The target is the Rho termination factor N-terminal domain-containing protein from Paenibacillus.

Target sequence: MNKVDIKLKGVVKNGGKWLKPGDIVRKVDDEIALDLIAKEYAEEVEPLPEDDTELQALRERAKVLGVPQAGRLGEAKLKEAIAEKEAELQELRTKAAKLDIEGFDTKTAEELTAAIAEAEKK

Starting minibinder sequence: SPFNASARLTPKKGGKYVLLIRVRTKLSRDVAILSLIEKMDAAEKKVGVDFDMIFKPERKGDPPDEVNAEIKSKSAKKARRFARAFLRLANN

Modelled complex:
Amino acid sequence: MNKVDIKLKGVVKNGGKWLKPGDIVRKVDDEIALDLIAKEYAEEVEPLPEDDTELQALRERAKVLGVPQAGRLGEAKLKEAIAEKEAELQELRTKAAKLDIEGFDTKTAEELTAAIAEAEKK
Amino acid sequence: SPFNASARLTPKKGGKYVLLIRVRTKLSRDVAILSLIEKMDAAEKKVGVDFDMIFKPERKGDPPDEVNAEIKSKSAKKARRFARAFLRLANN
């Protein structure tokens, strides 16, 4: 809410880490950021554009793949979960293709799992 | 030692303190800061503290042989112990 992105104008130790002039620190509490700016230790920079479309696309893709709680995951965890589910889907498609299951390339992981299980009963 | 360092502790609102460190040196600012970082880290280890710090940016009109730093502390005692350890390392 009241967060500011800043570019450091000096060498700073923050949270146990040394930072150098030109380094950007994102989402700094505005009270702290304004103090640093007023002291000329930092300058305000334009925040990164929020890409709701990209994040929304990742969450939608994750939901289609069956990732639980996709709406609560951050971008890094979404990408990891998507990669895992895509690998699982690819394995299911390969197995379904060997079993001559119709539409294996358009079915969901849940549909493939059910169809494979039915085919393997025989 | 290539440094002539001094320190002053200033009380701030809310039981907080700012330790101001002034270093005179003929070394270039970049070389000086790299060496001073090592000494600050060593002084932190010796005292058992983890401070937020800033080297003040270079400004027009500032003395070219001076490097200034600010260190935030919630303890005057720990700030003084850090200052003594750092000044010993920097000035010797």

All structures and changes in binding described here are computational predictions, not laboratory measurements.

## Candidate 1: Asp52 and Ile54

With histidine in place of the binder's Asp52 and arginine in place of its Ile54, the modelled interface is essentially unchanged. The loop residue Asp52 hydrogen-bonds to the backbone of target Gly15, whereas histidine bonds to target Asn14 and the Lys13 backbone. On strand 3, arginine gives up isoleucine's contact with target Val12 and forms a salt bridge with Asp35, but sits near the like-charged Lys39. Gains and losses may cancel, and neither swap is kept.

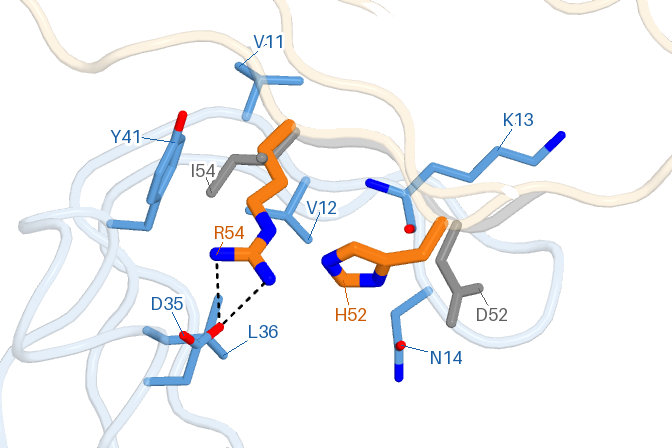
Histidine in place of Asp52 and arginine in place of Ile54, with old side chains gray, new ones orange, and target residues including Asn14, Asp35 and Tyr41 blue. Dashes in these pictures mark polar contacts in a single prediction; the text goes by what most predictions agree on, which may be fewer bonds.

## Candidate 2: Ile54

Alanine in place of Ile54 makes no appreciable difference to the modelled interface. The small side chain still touches target Tyr41 but no longer reaches Val12. New salt bridges, from binder Glu70 to target Lys39 and from binder Lys72 to target Asp35, may compensate. The starting sequence remains the best design so far.

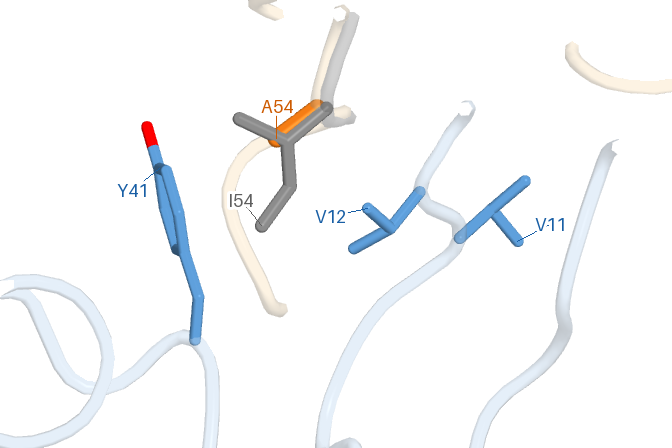
Alanine in place of Ile54, with target Val11, Val12 and Tyr41.

## Candidate 3: Ile37

The modelled interface improves with arginine in place of Ile37, on helix 1. Both residues lie against target Trp18, but arginine may suit the ring better, offering a flexible stem with a polar tip. Binder Asp41 now also rests on that ring and Glu70 pairs with target Lys39, while binder Arg59 loses its hydrogen bond to the Lys39 backbone. Arg37 is carried forward.

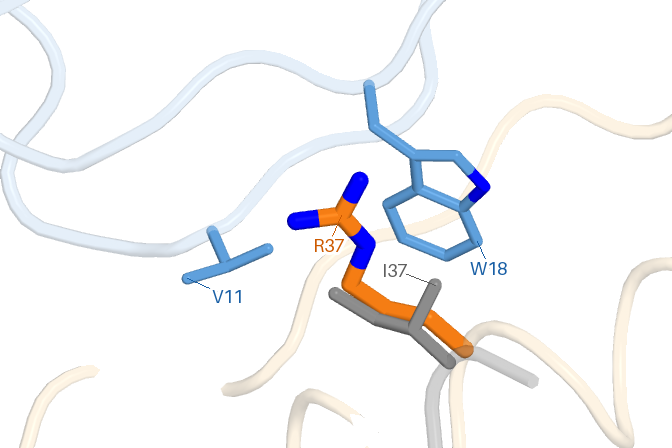
Arginine in place of Ile37, with target Val11 and Trp18.

## Candidate 4: Arg37

With leucine in place of Arg37, the modelled interface deteriorates sharply. Arginine lies against target Trp18, but the leucine variant cannot be placed reliably on the target, so its contacts offer no explanation. Hydrophobicity alone appears insufficient beside this ring, and Arg37 stays.

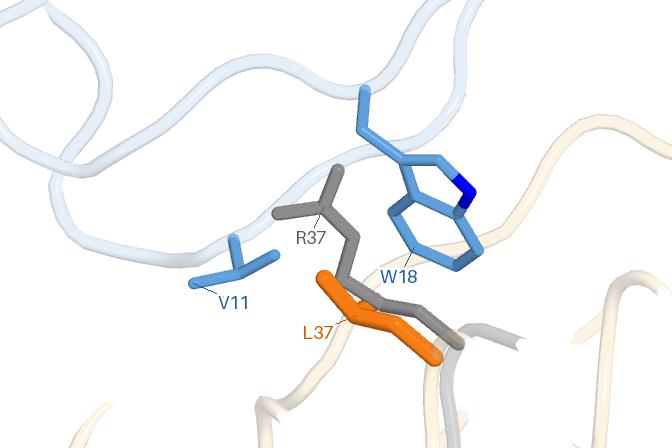
Leucine in place of Arg37, with target Val11 and Trp18.

## Candidate 5: Val18 and Asp50

This candidate puts leucine in place of the binder's Val18 and arginine in place of its Asp50, and the modelled interface improves. Position 18, on strand 2, has no consistent target contact before or after. In the loop, Asp50 only grazes target Gly16, and arginine finds no stable partner in this structure. The contacts do not explain the gain, and neither swap can be credited alone. Both enter the best design so far.

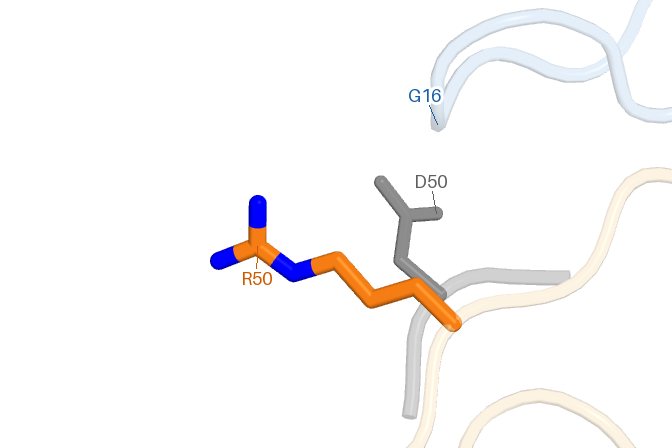
Arginine in place of Asp50, with target Gly16.

## Candidate 6: Asp41

Leucine in place of the binder's Asp41 makes the modelled interface deteriorate. From helix 1, aspartate forms both a salt bridge with target Lys13 and a hydrogen bond with target Trp18. Leucine can make neither and simply leans on Lys13, while binder Met40 loses contact with Trp18. The missing polar links probably account for the decline, and Asp41 is retained.

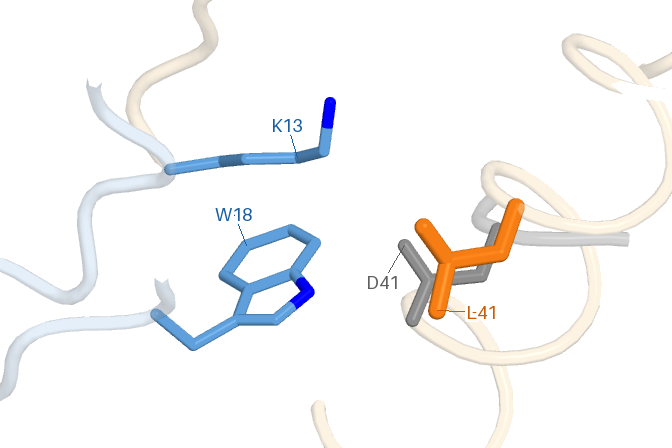
Leucine in place of Asp41, with target Lys13 and Trp18.

## Candidate 7: Asp52

The modelled interface holds steady with threonine in place of Asp52. The hydrogen bond to the backbone of target Gly15 disappears, and threonine only brushes Lys13 and Asn14. That bond therefore seems to bring little net benefit. The swap is not adopted.

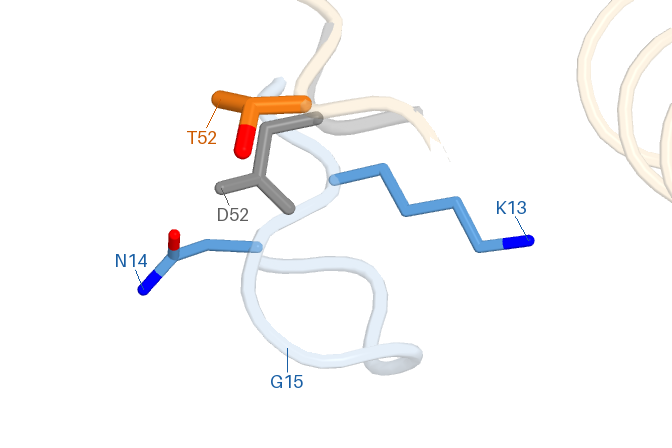
Threonine in place of Asp52, with target Lys13, Asn14 and Gly15.

## Candidate 8: Phe55 and Lys56

With tryptophan in place of Phe55 and methionine in place of Lys56, the modelled interface deteriorates. Before the swaps, binder strand 3 pairs backbone to backbone with the target, Met53 with Lys13 and Phe55 with Val11. Afterwards the pairing slips by one residue: binder Ile54 bonds to Lys13 and Met56 to Val11, while Trp55 turns toward target Leu8, Val12, Leu36 and Tyr41. The shifted register plausibly fits less well, though neither swap can be blamed alone. Both are dropped.

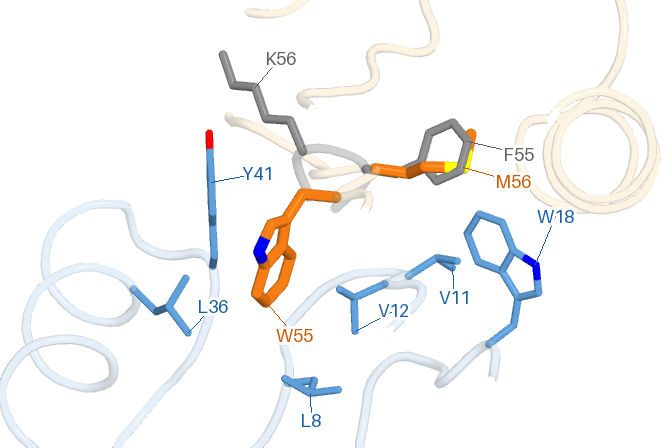
Tryptophan in place of Phe55 and methionine in place of Lys56, with target Leu8, Val11, Val12, Trp18, Leu36 and Tyr41.

## Candidate 9: Asp41 and Asp52

The modelled interface deteriorates when the binder carries serine in place of Asp41 and asparagine in place of Asp52. Asparagine preserves the bond to target Gly15 and adds one to Asn14. Serine scarcely reaches target Lys13 and Trp18, and binder Met40 again leaves the ring. The resemblance to candidate 6 suggests that losing Asp41 is the cause, although the pair does not isolate it. Neither swap is kept.

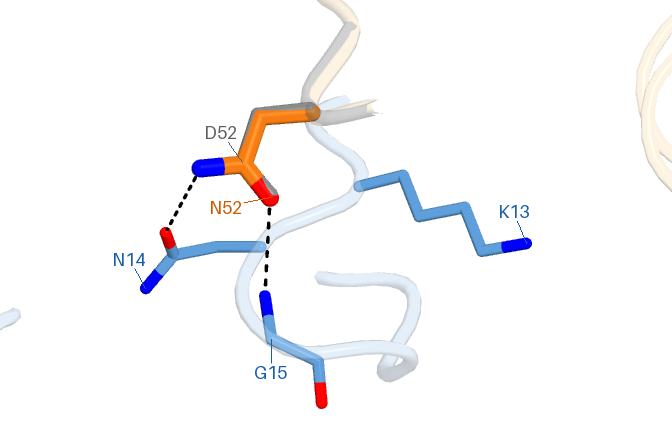
Asparagine in place of Asp52, with target Lys13, Asn14 and Gly15.

## Candidate 10: Ile54

Leucine goes in place of Ile54, and the modelled interface deteriorates. Both isomers contact target Val12 and Tyr41, although binder Glu70 loses its salt bridge to target Lys39. Isoleucine's branching generally suits strands, but alanine is tolerated here in an earlier background, so an awkward fit of leucine seems likelier than a need for isoleucine. Ile54 stays.

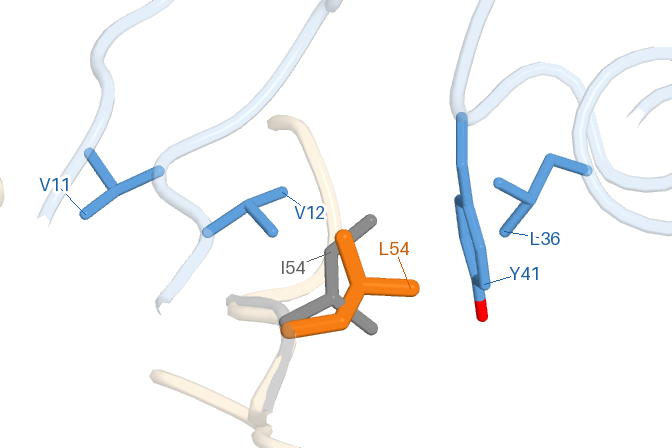
Leucine in place of Ile54, with target Val11, Val12, Leu36 and Tyr41.

## Candidate 11: Arg37

Glutamine in place of Arg37 leaves the modelled interface much as it is. Glutamine also rests on target Trp18, so a positive charge appears unnecessary. Together with the isoleucine and leucine results, this suggests a preference for a flexible side chain with a polar end. The best design so far keeps arginine.

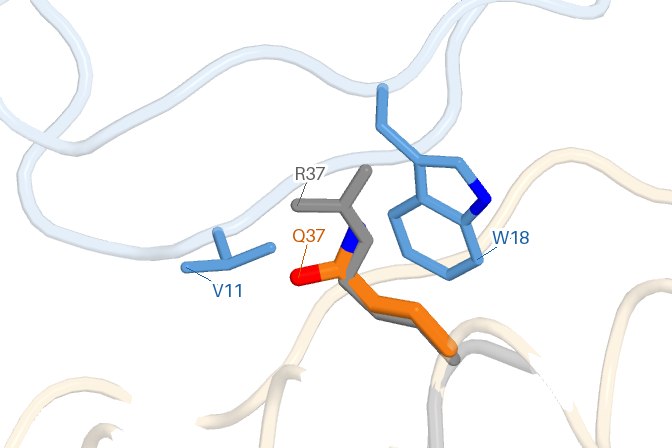
Glutamine in place of Arg37, with target Val11 and Trp18.

## Candidate 12: Glu70

With tryptophan in place of Glu70, on strand 4, the modelled interface deteriorates. Glutamate forms a salt bridge with target Lys39 and both hydrogen-bonds to and lies against target Tyr41. Tryptophan preserves only the packing, which apparently cannot make up for the polar interactions. The swap is set aside.

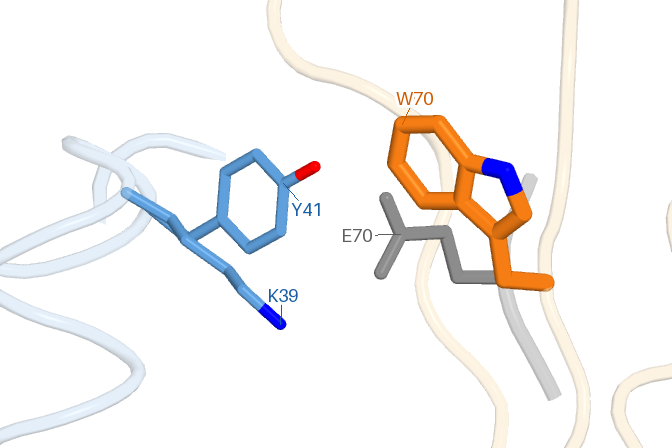
Tryptophan in place of Glu70, with target Lys39 and Tyr41.

## Candidate 13: Lys72

The modelled interface is about the same with glutamate in place of Lys72, also on strand 4. Lysine pairs with target Asp35 but lies near target Lys39, whereas glutamate makes no lasting contact. Removing an attraction together with a repulsion may leave the balance intact. Lys72 remains.

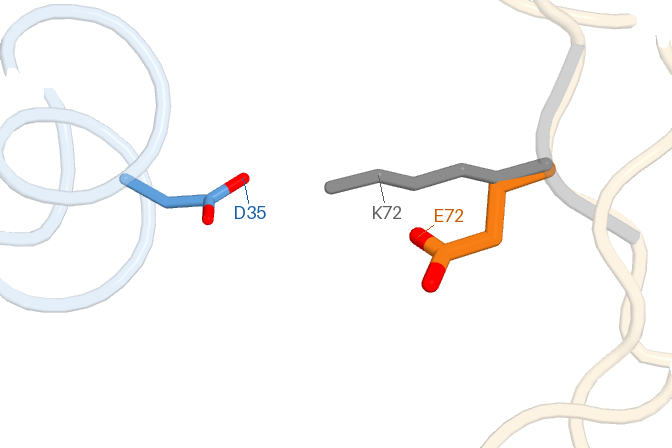
Glutamate in place of Lys72, with target Asp35.

## Candidate 14: Phe51 and Arg81

Leucine in place of Phe51 and glutamate in place of Arg81 together have little effect on the modelled interface. Either residue at loop position 51 only skims target Lys13, and position 81, on helix 2, has no regular target partner. Both positions seem peripheral, and the swaps are not carried forward.

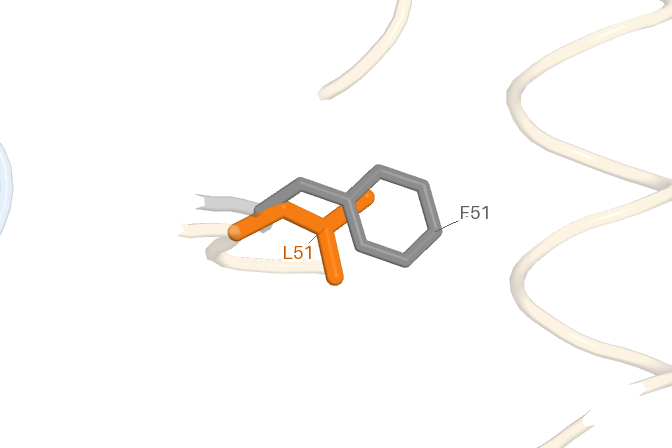
Leucine in place of Phe51, with no target residue near enough to be drawn.

## Candidate 15: Asp52

With leucine in place of Asp52, the modelled interface improves greatly. Leucine exchanges the hydrogen bond to target Gly15 for packing against Asn14, and binder Arg50 takes over bonding to the Gly15 backbone. Binder Lys16 also gains a salt bridge with target Glu31, and binder Glu44 settles against target Lys13.

Leucine may cover this surface without the cost of stripping water from a charge, while threonine is perhaps too short. Touching Asn14 is unlikely to be the whole explanation, since histidine does so in candidate 1, albeit in a different background. This candidate becomes the best design so far.

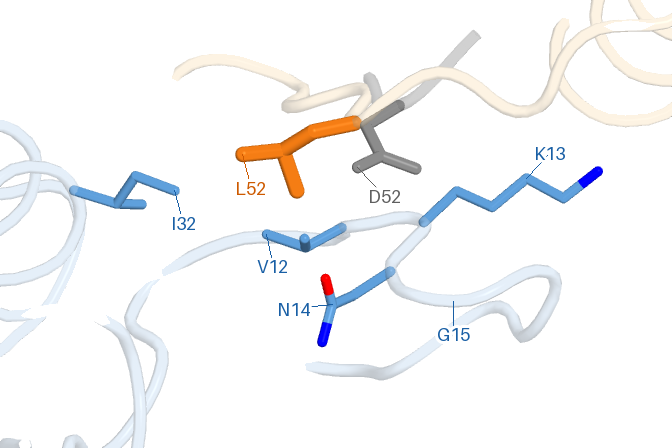
Leucine in place of Asp52, with target Val12, Lys13, Asn14, Gly15 and Ile32.

## Candidate 16: Glu44

Phenylalanine in place of Glu44, on helix 1, makes the modelled interface deteriorate severely. Glutamate lies along target Lys13 and pairs with its charge, while the uncharged ring hardly meets it. Binder Arg50 also loses its contacts with target Gly15 and Gly16, suggesting that the disturbance spreads to the nearby loop. Glu44 is retained.

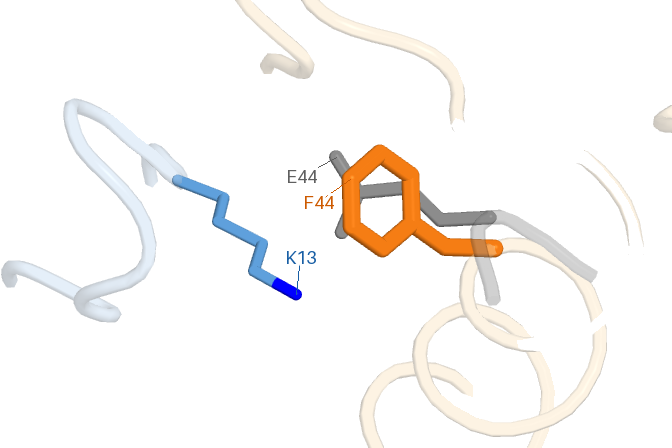
Phenylalanine in place of Glu44, with target Lys13.

## Candidate 17: Glu70

With lysine in place of Glu70, the modelled interface deteriorates steeply. Lysine keeps the packing and a hydrogen bond with target Tyr41, but puts a positive charge beside target Lys39. Binder Lys16 also loses target Glu31, and binder Ile54 loses target Leu36. Charge is the likely cause, since neutral tryptophan brings a clear decline here and positive lysine a large one. Glu70 stays.

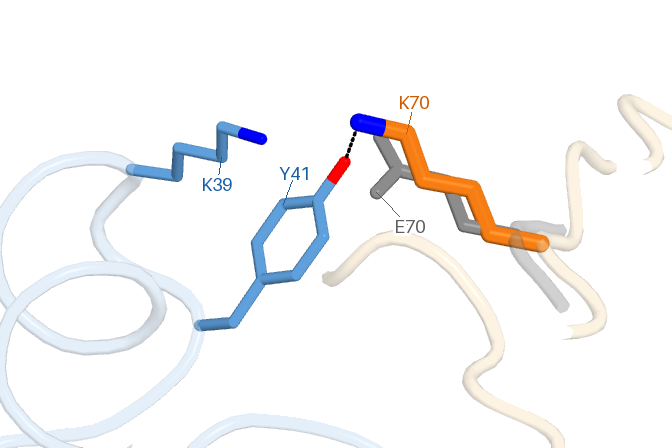
Lysine in place of Glu70, with target Lys39 and Tyr41.

## The resulting design

Candidate 15 is the best overall, carrying Leu18, Arg37, Arg50 and Leu52. Its interface is predicted with confidence and is greatly improved over that of the starting design.

Final sequence: SPFNASARLTPKKGGKYLLLIRVRTKLSRDVAILSLREKMDAAEKKVGVRFLMIFKPERKGDPPDEVNAEIKSKSAKKARRFARAFLRLANN

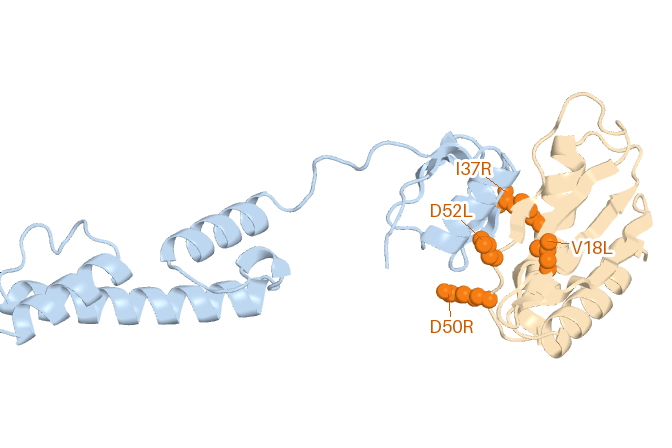
The whole final complex, with the target pale blue, the binder pale orange and side chains that differ from the start as orange spheres.

## What the target wants from a binder

The predictions favor a binder strand that pairs its Met53 and Phe55 backbone with target Lys13 and Val11, laying both hydrophobic side chains against Trp18. Around this pairing they favor acidic partners for the target's lysines: binder Asp41 and Glu44 for Lys13, and Glu70 for Lys39. Binder position 37 does best with a flexible, polar-tipped residue, arginine or glutamine, against target Trp18, and position 52 with leucine against target Asn14. Binder Leu18 and Arg50 are favored as a pair, while positions 51, 72 and 81 tolerate the swaps tried.

The predictions argue against removing any of the three acids, and strongly against phenylalanine at binder position 44 or lysine at 70. They also disfavor leucine at 37 or 54, and the combination of Trp55 and Met56, which shifts the register of the strand.